The target was a DUF192 domain-containing protein from Paracoccus.

Target sequence: MKLRAATVFLALLAYNPSLALAATCHPDRALFQGRGAPVEVSVEIADSGKERARGLMFRRDLPPGQGMLFIYESPQPISFWMRNTLIPLDMIFIDARGEVRHVHPMAQPLDETEIPGAAPGDPEPERLMVLEVPGGDAARLGIRPGMVLSHPRLPQDGALAPCD

Starting minibinder: NEEEEEEIAEEFLELVEDNGLDGLSESELHFELPYFFRRYMGAEGEPLSEEEEEELTERYLEVLERFEELMRERQ

Backbone model:
């Protein structure tokens, strides 16, 4: 018993779970990692101007754990609104490295006021992706600023949690 | 009605250029163009049913797609 305790302890330190961040990616799944258990959202993709402009307009159902991932061609300042949108949504704004930079909870149906993707004073306001989920789902799933997205459409060279 | 959509999209391109909006991002343009489209279609201030709003929105999205194609062609 006495001879092997140090060896086991060292092996456990060498296999730090935070170093095992390999992410199996799929285009229809957004995987978020942070301090807790990983969070997965099933996503529809909006990656053309027309698809992004339509978004979730006129939809009356979006189940918990599902969302729409809006993907832009390059990092840019992004604002959203709720024009023609009939259900409340959480908006999760993500930079080109996959970091969640801002979460706007409970955007209200039909509200055409601008919702900026960056908090006032953010020195790095550019976003590459936005995830919309049902209103309240970001909190329920624990998706917060500082968590990191894995997805195959992120530039992998600079991603904080690249795909395998 | 593809010919009509093309004509409207060309007018949107002129509007963007004439109003010095060429420095705006896609997101910023998307906040402006729906209101111009609604005015062009004669529906500004018109109370529409949900079905009519959805129909008008689908036409707008087709025009937007043509507009974006024209913008790419002018590079």
């Amino acid at each position: 018993m006495k001879l092997r305790a140090a060896t086991v302890f060292l092996a456990l330190l060498a296999y730090n779970p935070s170093l095992a961040l390999a992410a199996t990616c799929h285009p229809d799944r957004a995987l978020f990692q942070g301090r807790g258990a990983p969070v997965e959202v099933s996503v529809e993709i909006a990656d053309s101007g027309k698809e992004r402009a339509r978004g979730l307009m006129f939809r009356r159902d979006l189940p918990p754990g599902q969302g729409m991932l809006f993907i832009y061609e390059s990092p840019q300042p992004i604002s959203f609104w709720m024009r023609n949108t009939l259900i409340p949504l959480d908006m999760i704004f993500i930079d080109a490295r996959g970091e969640v930079r801002h979460v706007h909870p409970m955007a209200q149906p039909l509200d055409e006021t601008e919702i900026p993707g960056a908090a006032p004073g953010d020195p790095e306001p550019e976003r590459l992706m936005v995830l919309e989920v049902p209103g309240g789902d970001a909190a329920r799933l624990g998706i917060r600023p500082g968590m990191v997205l894995s997805h195959p459409r992120l530039p992998q060279d600079g991603a904080l949690a690249p795909c395998d | 009605n593809e010919e009509e959509e093309e004509e409207i999209a060309e007018e949107f391109l002129e509007l963007v250029e004439d109003n010095g909006l060429d420095g705006l991002s896609e997101s910023e343009l998307h906040f402006e163009l729906p209101y111009f489209f609604r005015r062009y279609m004669g529906a500004e201030g018109e109370p529409l049913s949900e079905e009519e709003e959805e129909e008008l929105t689908e036409r707008y999205l087709e025009v937007l797609e043509r507009f974006e194609e024209l913008m790419r062609e002018r590079q």

All structures and outcomes here were computed, not measured.

## Variant 1: L64I

The binder's Leu64 only grazed the target's Gly49 and Ala53. L64I was predicted to be unfavorable for binding, so the starting design remained the incumbent. Ile64 made no consistent contact, and binder Glu53 came off target Phe58. Branching near the backbone may have suited this helix less well.

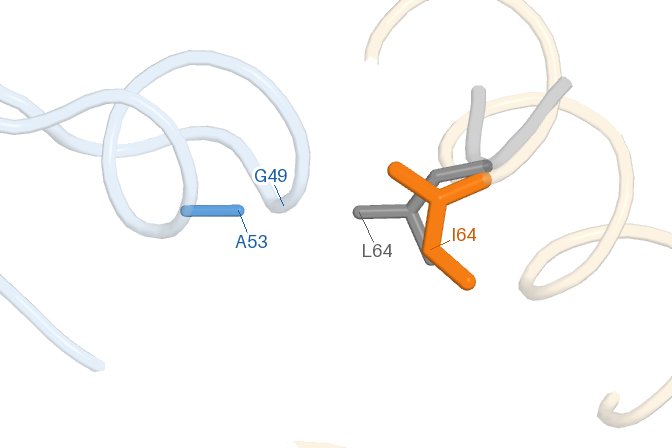
L64I beside target Gly49 and Ala53, with the old side chain gray, the new one orange and target residues blue. Here and below, any dashes link polar atoms that lie close in one sampled model; the text goes by what most predictions agree on, which may be fewer bonds.

## Variant 2: E53I

Glu53, in the binder's third helix, lay against target Phe58. With E53I, predicted engagement was severely impaired. No reliable binding pose emerged, so the cause was unclear, but a hydrophobic replacement was no automatic improvement beside an aromatic ring.

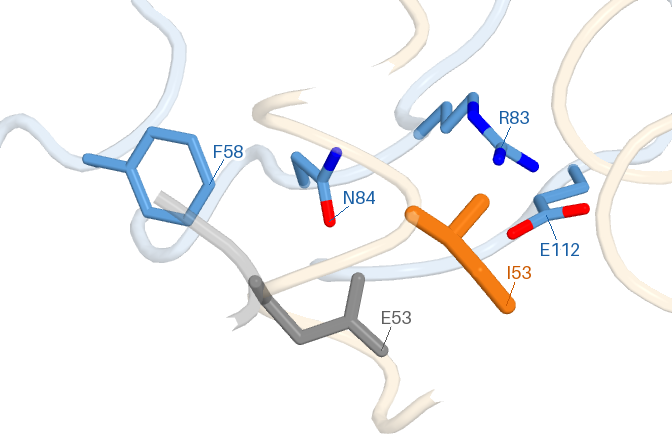
E53I overlaid on the incumbent's pose, with target Phe58, Arg83, Asn84 and Glu112.

## Variant 3: H30Y and E68Q

Binder His30 rested on target Gly49 and Ala53, while binder Glu68 brushed target Gly49 and Lys50. The computed verdict on the pair was a loss. Gln68 kept its light contacts, but Tyr30 only skimmed target Gly49 and Trp81. The larger ring possibly fitted poorly against the target helix, though neither mutation was tested alone.

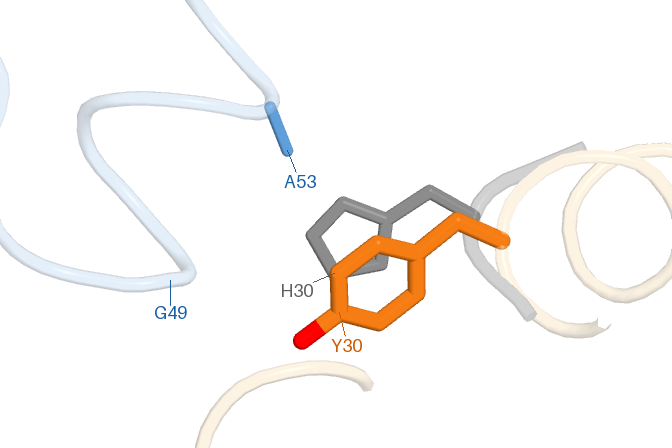
H30Y with target Gly49 and Ala53.

## Variant 4: Y35F and R38M

Binder Tyr35 leaned on target Trp81 and hydrogen-bonded to target Glu112; binder Arg38 sat near the like-charged target Arg83. The double variant was predicted to bind far worse. It could not be placed with confidence. Losing the hydrogen-bonding hydroxyl, the arginine, or both could have been responsible.

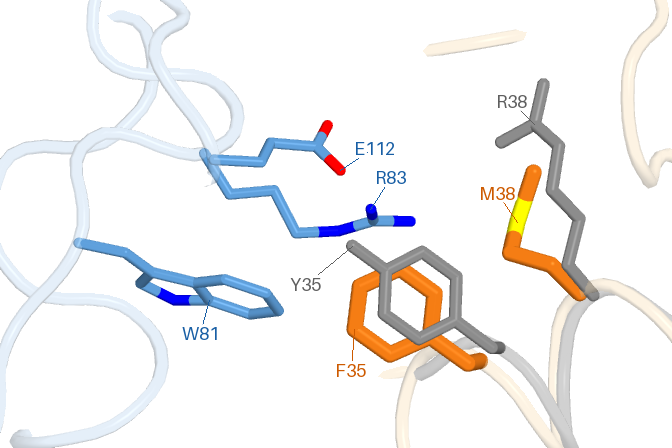
Y35F and R38M overlaid on the incumbent's pose, with target Trp81, Arg83 and Glu112.

## Variant 5: E53K

This mutation reversed the charge of binder Glu53, which touched target Phe58. Relative to the incumbent, E53K made a far poorer predicted binder, with no dependable pose. Together with the isoleucine result, this suggested that glutamate's charge or shape mattered more than its contacts revealed.

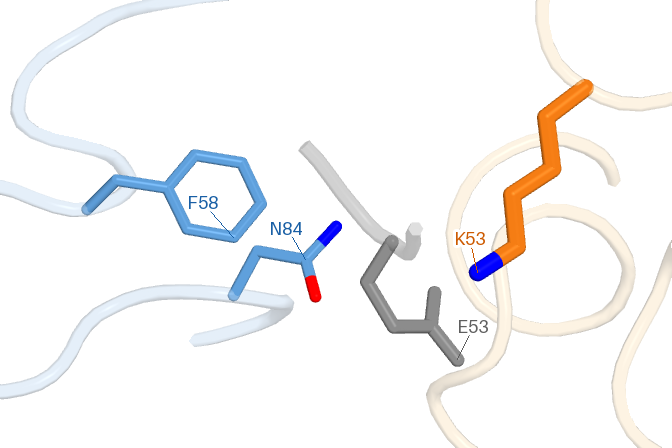
E53K overlaid on the incumbent's pose, with target Phe58 and Asn84.

## Variant 6: E50D and E53L

Binder Glu50 formed a salt bridge with target Arg60, and binder Glu53 met target Phe58. The pair was computed to be strongly unfavorable. Its placement was uncertain, as with the other Glu53 replacements, although the shorter acid at position 50 may also have contributed.

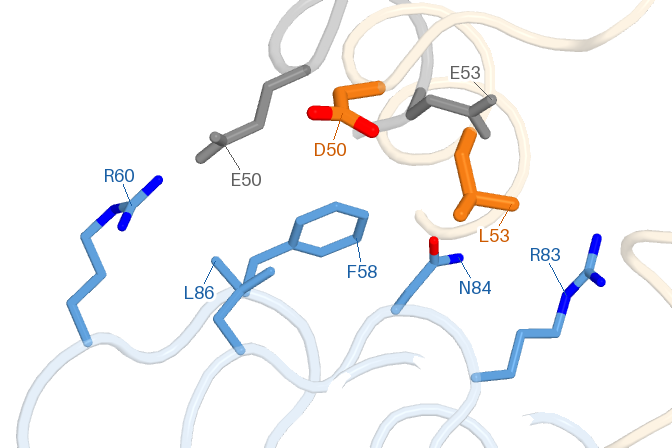
E50D and E53L overlaid on the incumbent's pose, near target Phe58, Arg60 and Leu86.

## Variant 7: S27Q and F31Y

Binder Ser27 hydrogen-bonded to the backbone of target Ser79, and binder Phe31 covered target Ser79, Phe80, Trp81 and Glu114. With both mutations, modelled engagement was badly impaired, and no convincing complex formed. Enlarging two side chains facing the same loop may have crowded it.

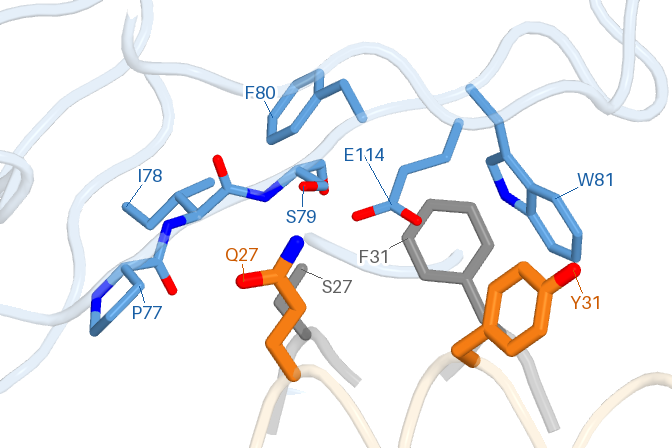
S27Q and F31Y overlaid on the incumbent's pose, with target Pro77 through Trp81 and Glu114.

## Variant 8: P34E

Pro34, in the binder's second helix, sat against target Trp81 and Arg83. The predicted verdict on P34E was a loss. Glu34 kept both neighbors and formed a salt bridge with Arg83, and new hydrogen bonds reached target Gln76 and Pro77. However, binder Tyr35 lost its bond to target Glu112. Removing proline perhaps shifted the helix at a cost the new contacts did not repay.

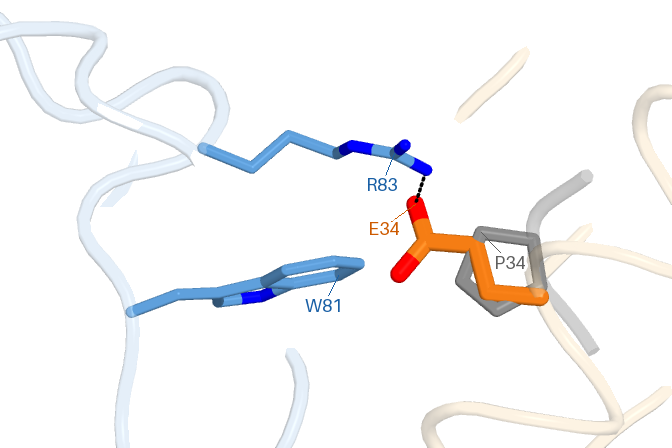
P34E with target Trp81 and Arg83.

## Variant 9: T57M and L61E

Binder Thr57 touched target Phe58 and hydrogen-bonded to target Asn84, while binder Leu61 nestled among target Lys50, Ala53 and Arg54. The variant was expected to bind much worse. No trustworthy pose was found, plausibly because it both removed a hydrogen-bonding group and put charge into a nonpolar contact.

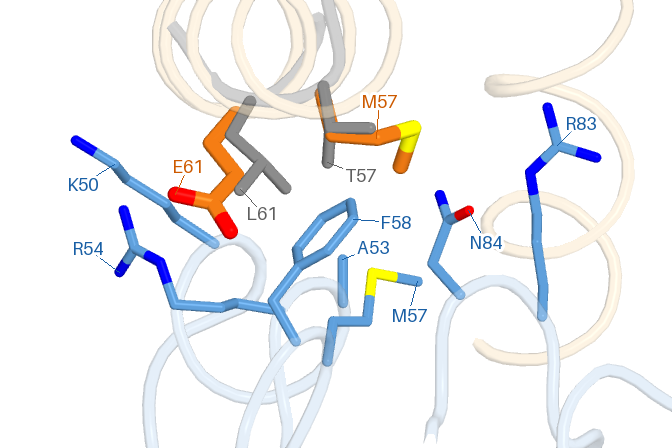
T57M and L61E overlaid on the incumbent's pose, near target Lys50, Ala53, Arg54, Phe58 and Asn84.

## Variant 10: F31L and E65Q

Binder Phe31 lay across the target patch around Trp81, and binder Glu65 formed a salt bridge with target Lys50. Against the incumbent, these mutations made a much poorer predicted binder. The pose was unresolved, and the effects of losing the ring and the charge could not be separated.

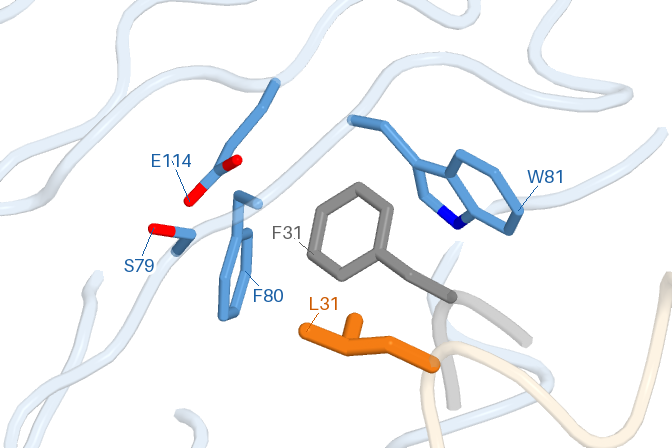
F31L overlaid on the incumbent's pose, with target Ser79, Phe80, Trp81 and Glu114.

## Variant 11: E58Q and E68S

Binder Glu58 made a salt bridge with target Arg54, while binder Glu68 lightly touched target Gly49 and Lys50. The combination was predicted to be highly unfavorable. Gln58 only grazed target Lys50 and Arg54, and Ser68 had no lasting contact. Binder Glu54 took over the bridge, but this apparently could not make up for removing two acids near a basic helix.

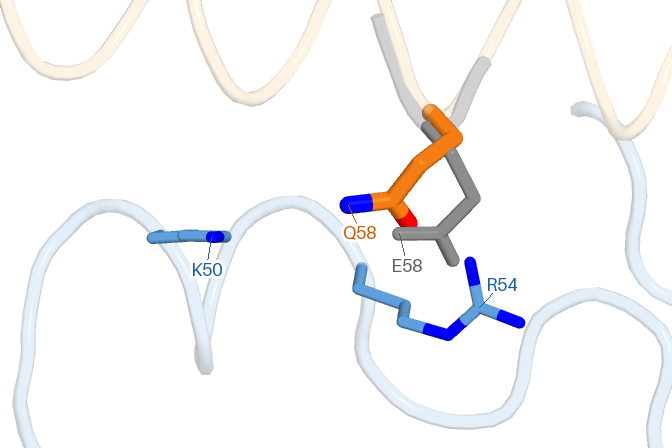
E58Q with target Lys50 and Arg54.

## Variant 12: S25P and E50M

Ser25, in a binder loop, had no regular partner, whereas binder Glu50 paired with target Arg60. With both mutations, predicted engagement was enhanced, and this variant replaced the starting design as incumbent. Pro25 met target Gln76, Met50 settled against target Phe58 and Leu86, and binder Ser27 hydrogen-bonded to the backbone of target Pro77. Hydrophobic packing may have outweighed the lost salt bridge, proline may have stiffened the loop, or both.

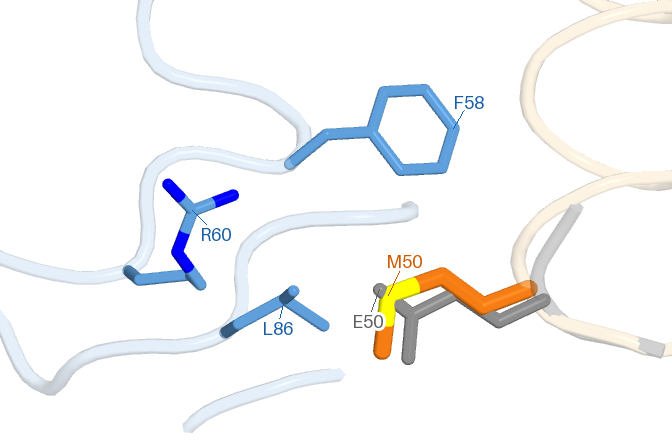
E50M with target Phe58, Arg60 and Leu86.

## Variant 13: L61F and E62D

Binder Leu61 contacted target Lys50, Ala53 and Arg54, and binder Glu62 formed a salt bridge with that lysine. The computed verdict was a loss. Phe61 kept those neighbors and added target Met57, while Asp62 retained the bridge, so the contacts did not explain the decline.

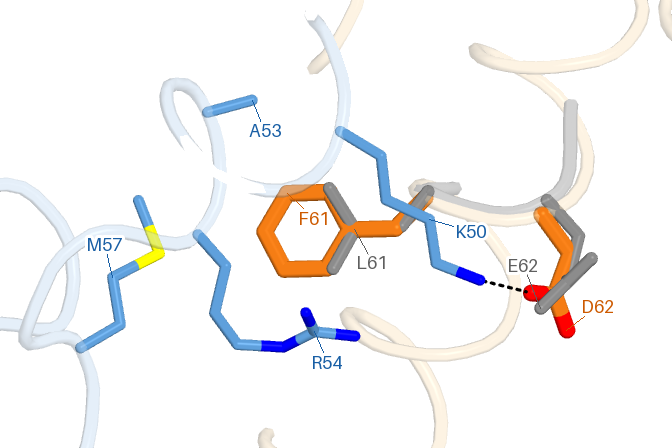
L61F and E62D with target Lys50, Ala53, Arg54 and Met57.

## Variant 14: F31I

Binder Phe31 still spanned target Ser79, Phe80, Trp81 and Glu114. The F31I variant was predicted to bind better and became the incumbent. Ile31 kept all these neighbors except Phe80. Binder Pro25 and Glu26 gained contacts with target Pro77 and Tyr72 respectively, and binder Ser27 switched its hydrogen bond from the backbone of target Pro77 to that of Ser79. Isoleucine's shape may have let the neighboring segment seat more snugly.

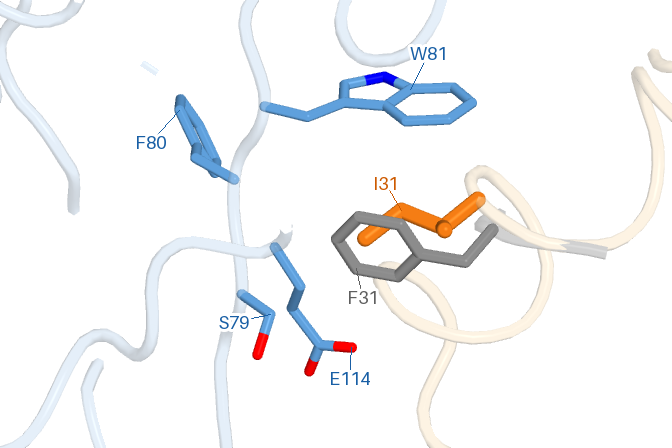
F31I with target Ser79, Phe80, Trp81 and Glu114.

## Variant 15: R38F

Binder Arg38 stood close to target Arg83, another positive charge. Relative to the incumbent, R38F made a far poorer binder in the prediction, with no credible pose. Removing an apparent repulsion did not help, and the contacts left arginine's role unexplained.

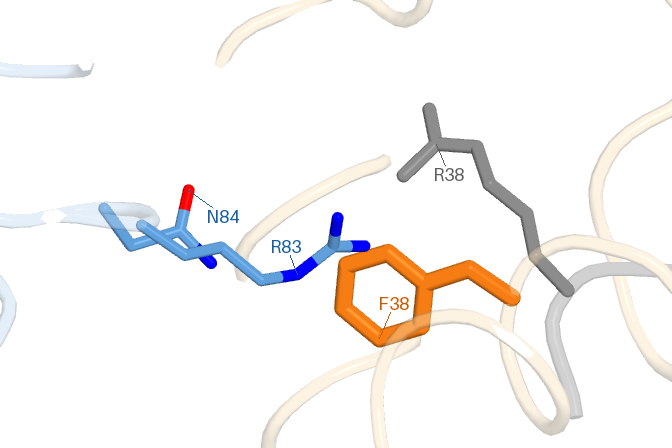
R38F overlaid on the incumbent's pose, with target Arg83 and Asn84.

## Variant 16: E28R

Binder Glu28 hydrogen-bonded to target Ser79 and lay near another acid, target Glu114. E28R was computed to be favorable and was carried forward. Arg28 ran alongside Glu114 and formed a salt bridge with it, while binder Ile31 lost touch with that residue. Turning repulsion into attraction was the likely benefit.

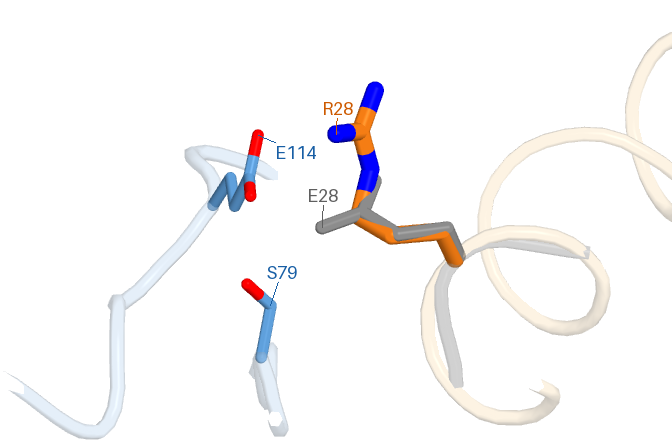
E28R with target Ser79 and Glu114.

## Variant 17: I31V

Binder Ile31 now rested on target Ser79 and Trp81. With I31V, predicted engagement was impaired. Val31 reached only Trp81, and binder Arg28 no longer lay closely against target Glu114. Extra contacts from binder Ser27 to the target loop apparently did not compensate.

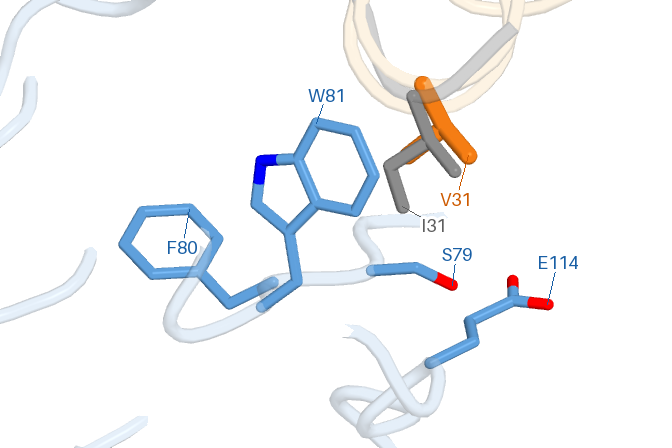
I31V with target Ser79, Phe80, Trp81 and Glu114.

## Variant 18: I31T

This mutation put a small polar residue where binder Ile31 met target Ser79 and Trp81. The I31T variant was predicted to bind about as well, and the incumbent stayed. Like valine, Thr31 touched only Trp81, and binder Arg28 lost its packing against target Glu114. Those losses therefore could not alone explain why valine fared worse.

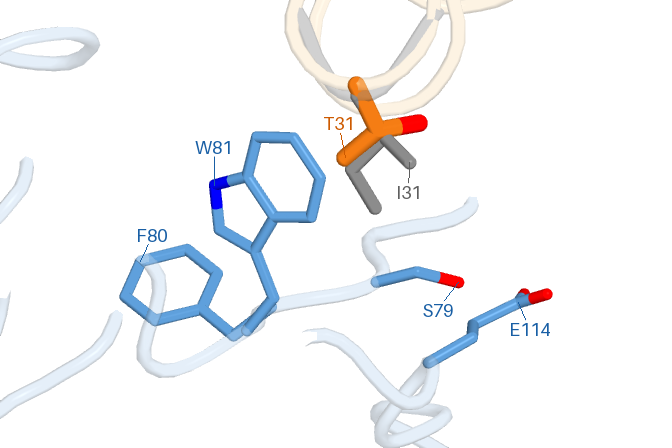
I31T with target Ser79, Phe80, Trp81 and Glu114.

## What the predictions favored

The best design carried S25P, E28R, F31I and E50M. It was predicted to bind far better than the start, with a confidently modelled interface.

Final sequence: NEEEEEEIAEEFLELVEDNGLDGLPESRLHIELPYFFRRYMGAEGEPLSMEEEEELTERYLEVLERFEELMRERQ

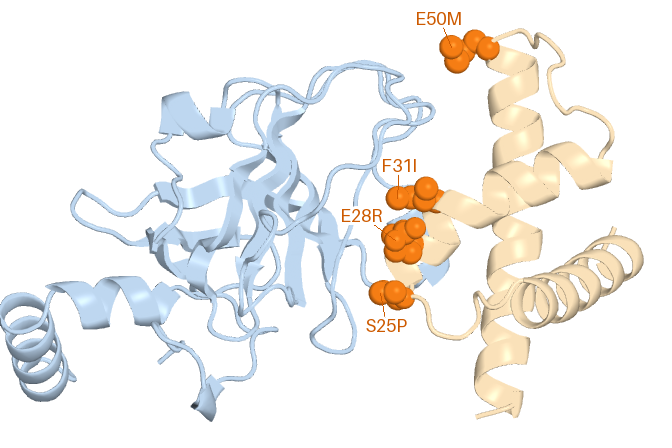
The final complex, with the target pale blue, the binder pale orange and the mutated side chains as orange spheres.

Around the binder's second helix, the predictions favored isoleucine or threonine at 31 against target Trp81, and arginine at 28 opposite target Glu114. They also favored keeping Pro34 and Arg38 near target Arg83. Small Ser27 for bonding to the target backbone, His30 against the target helix and hydroxyl-bearing Tyr35 looked worth preserving, though that evidence came from paired mutations.

On the third helix, the favored design surrounded target Phe58 with Met50, Glu53, Glu54 and Thr57, with hydrophobic Met50 supported only in combination with Pro25. It met target Lys50 and Arg54 with aliphatic Leu61, flanked by acids at 58, 62 and 65.

The predictions argued against replacing binder Glu53 or Arg38, or putting valine at 31. Less directly, they discouraged neutralizing the flanking acids or adding bulk at 27, 30 and 61. Extra contacts alone did not guarantee better predicted binding.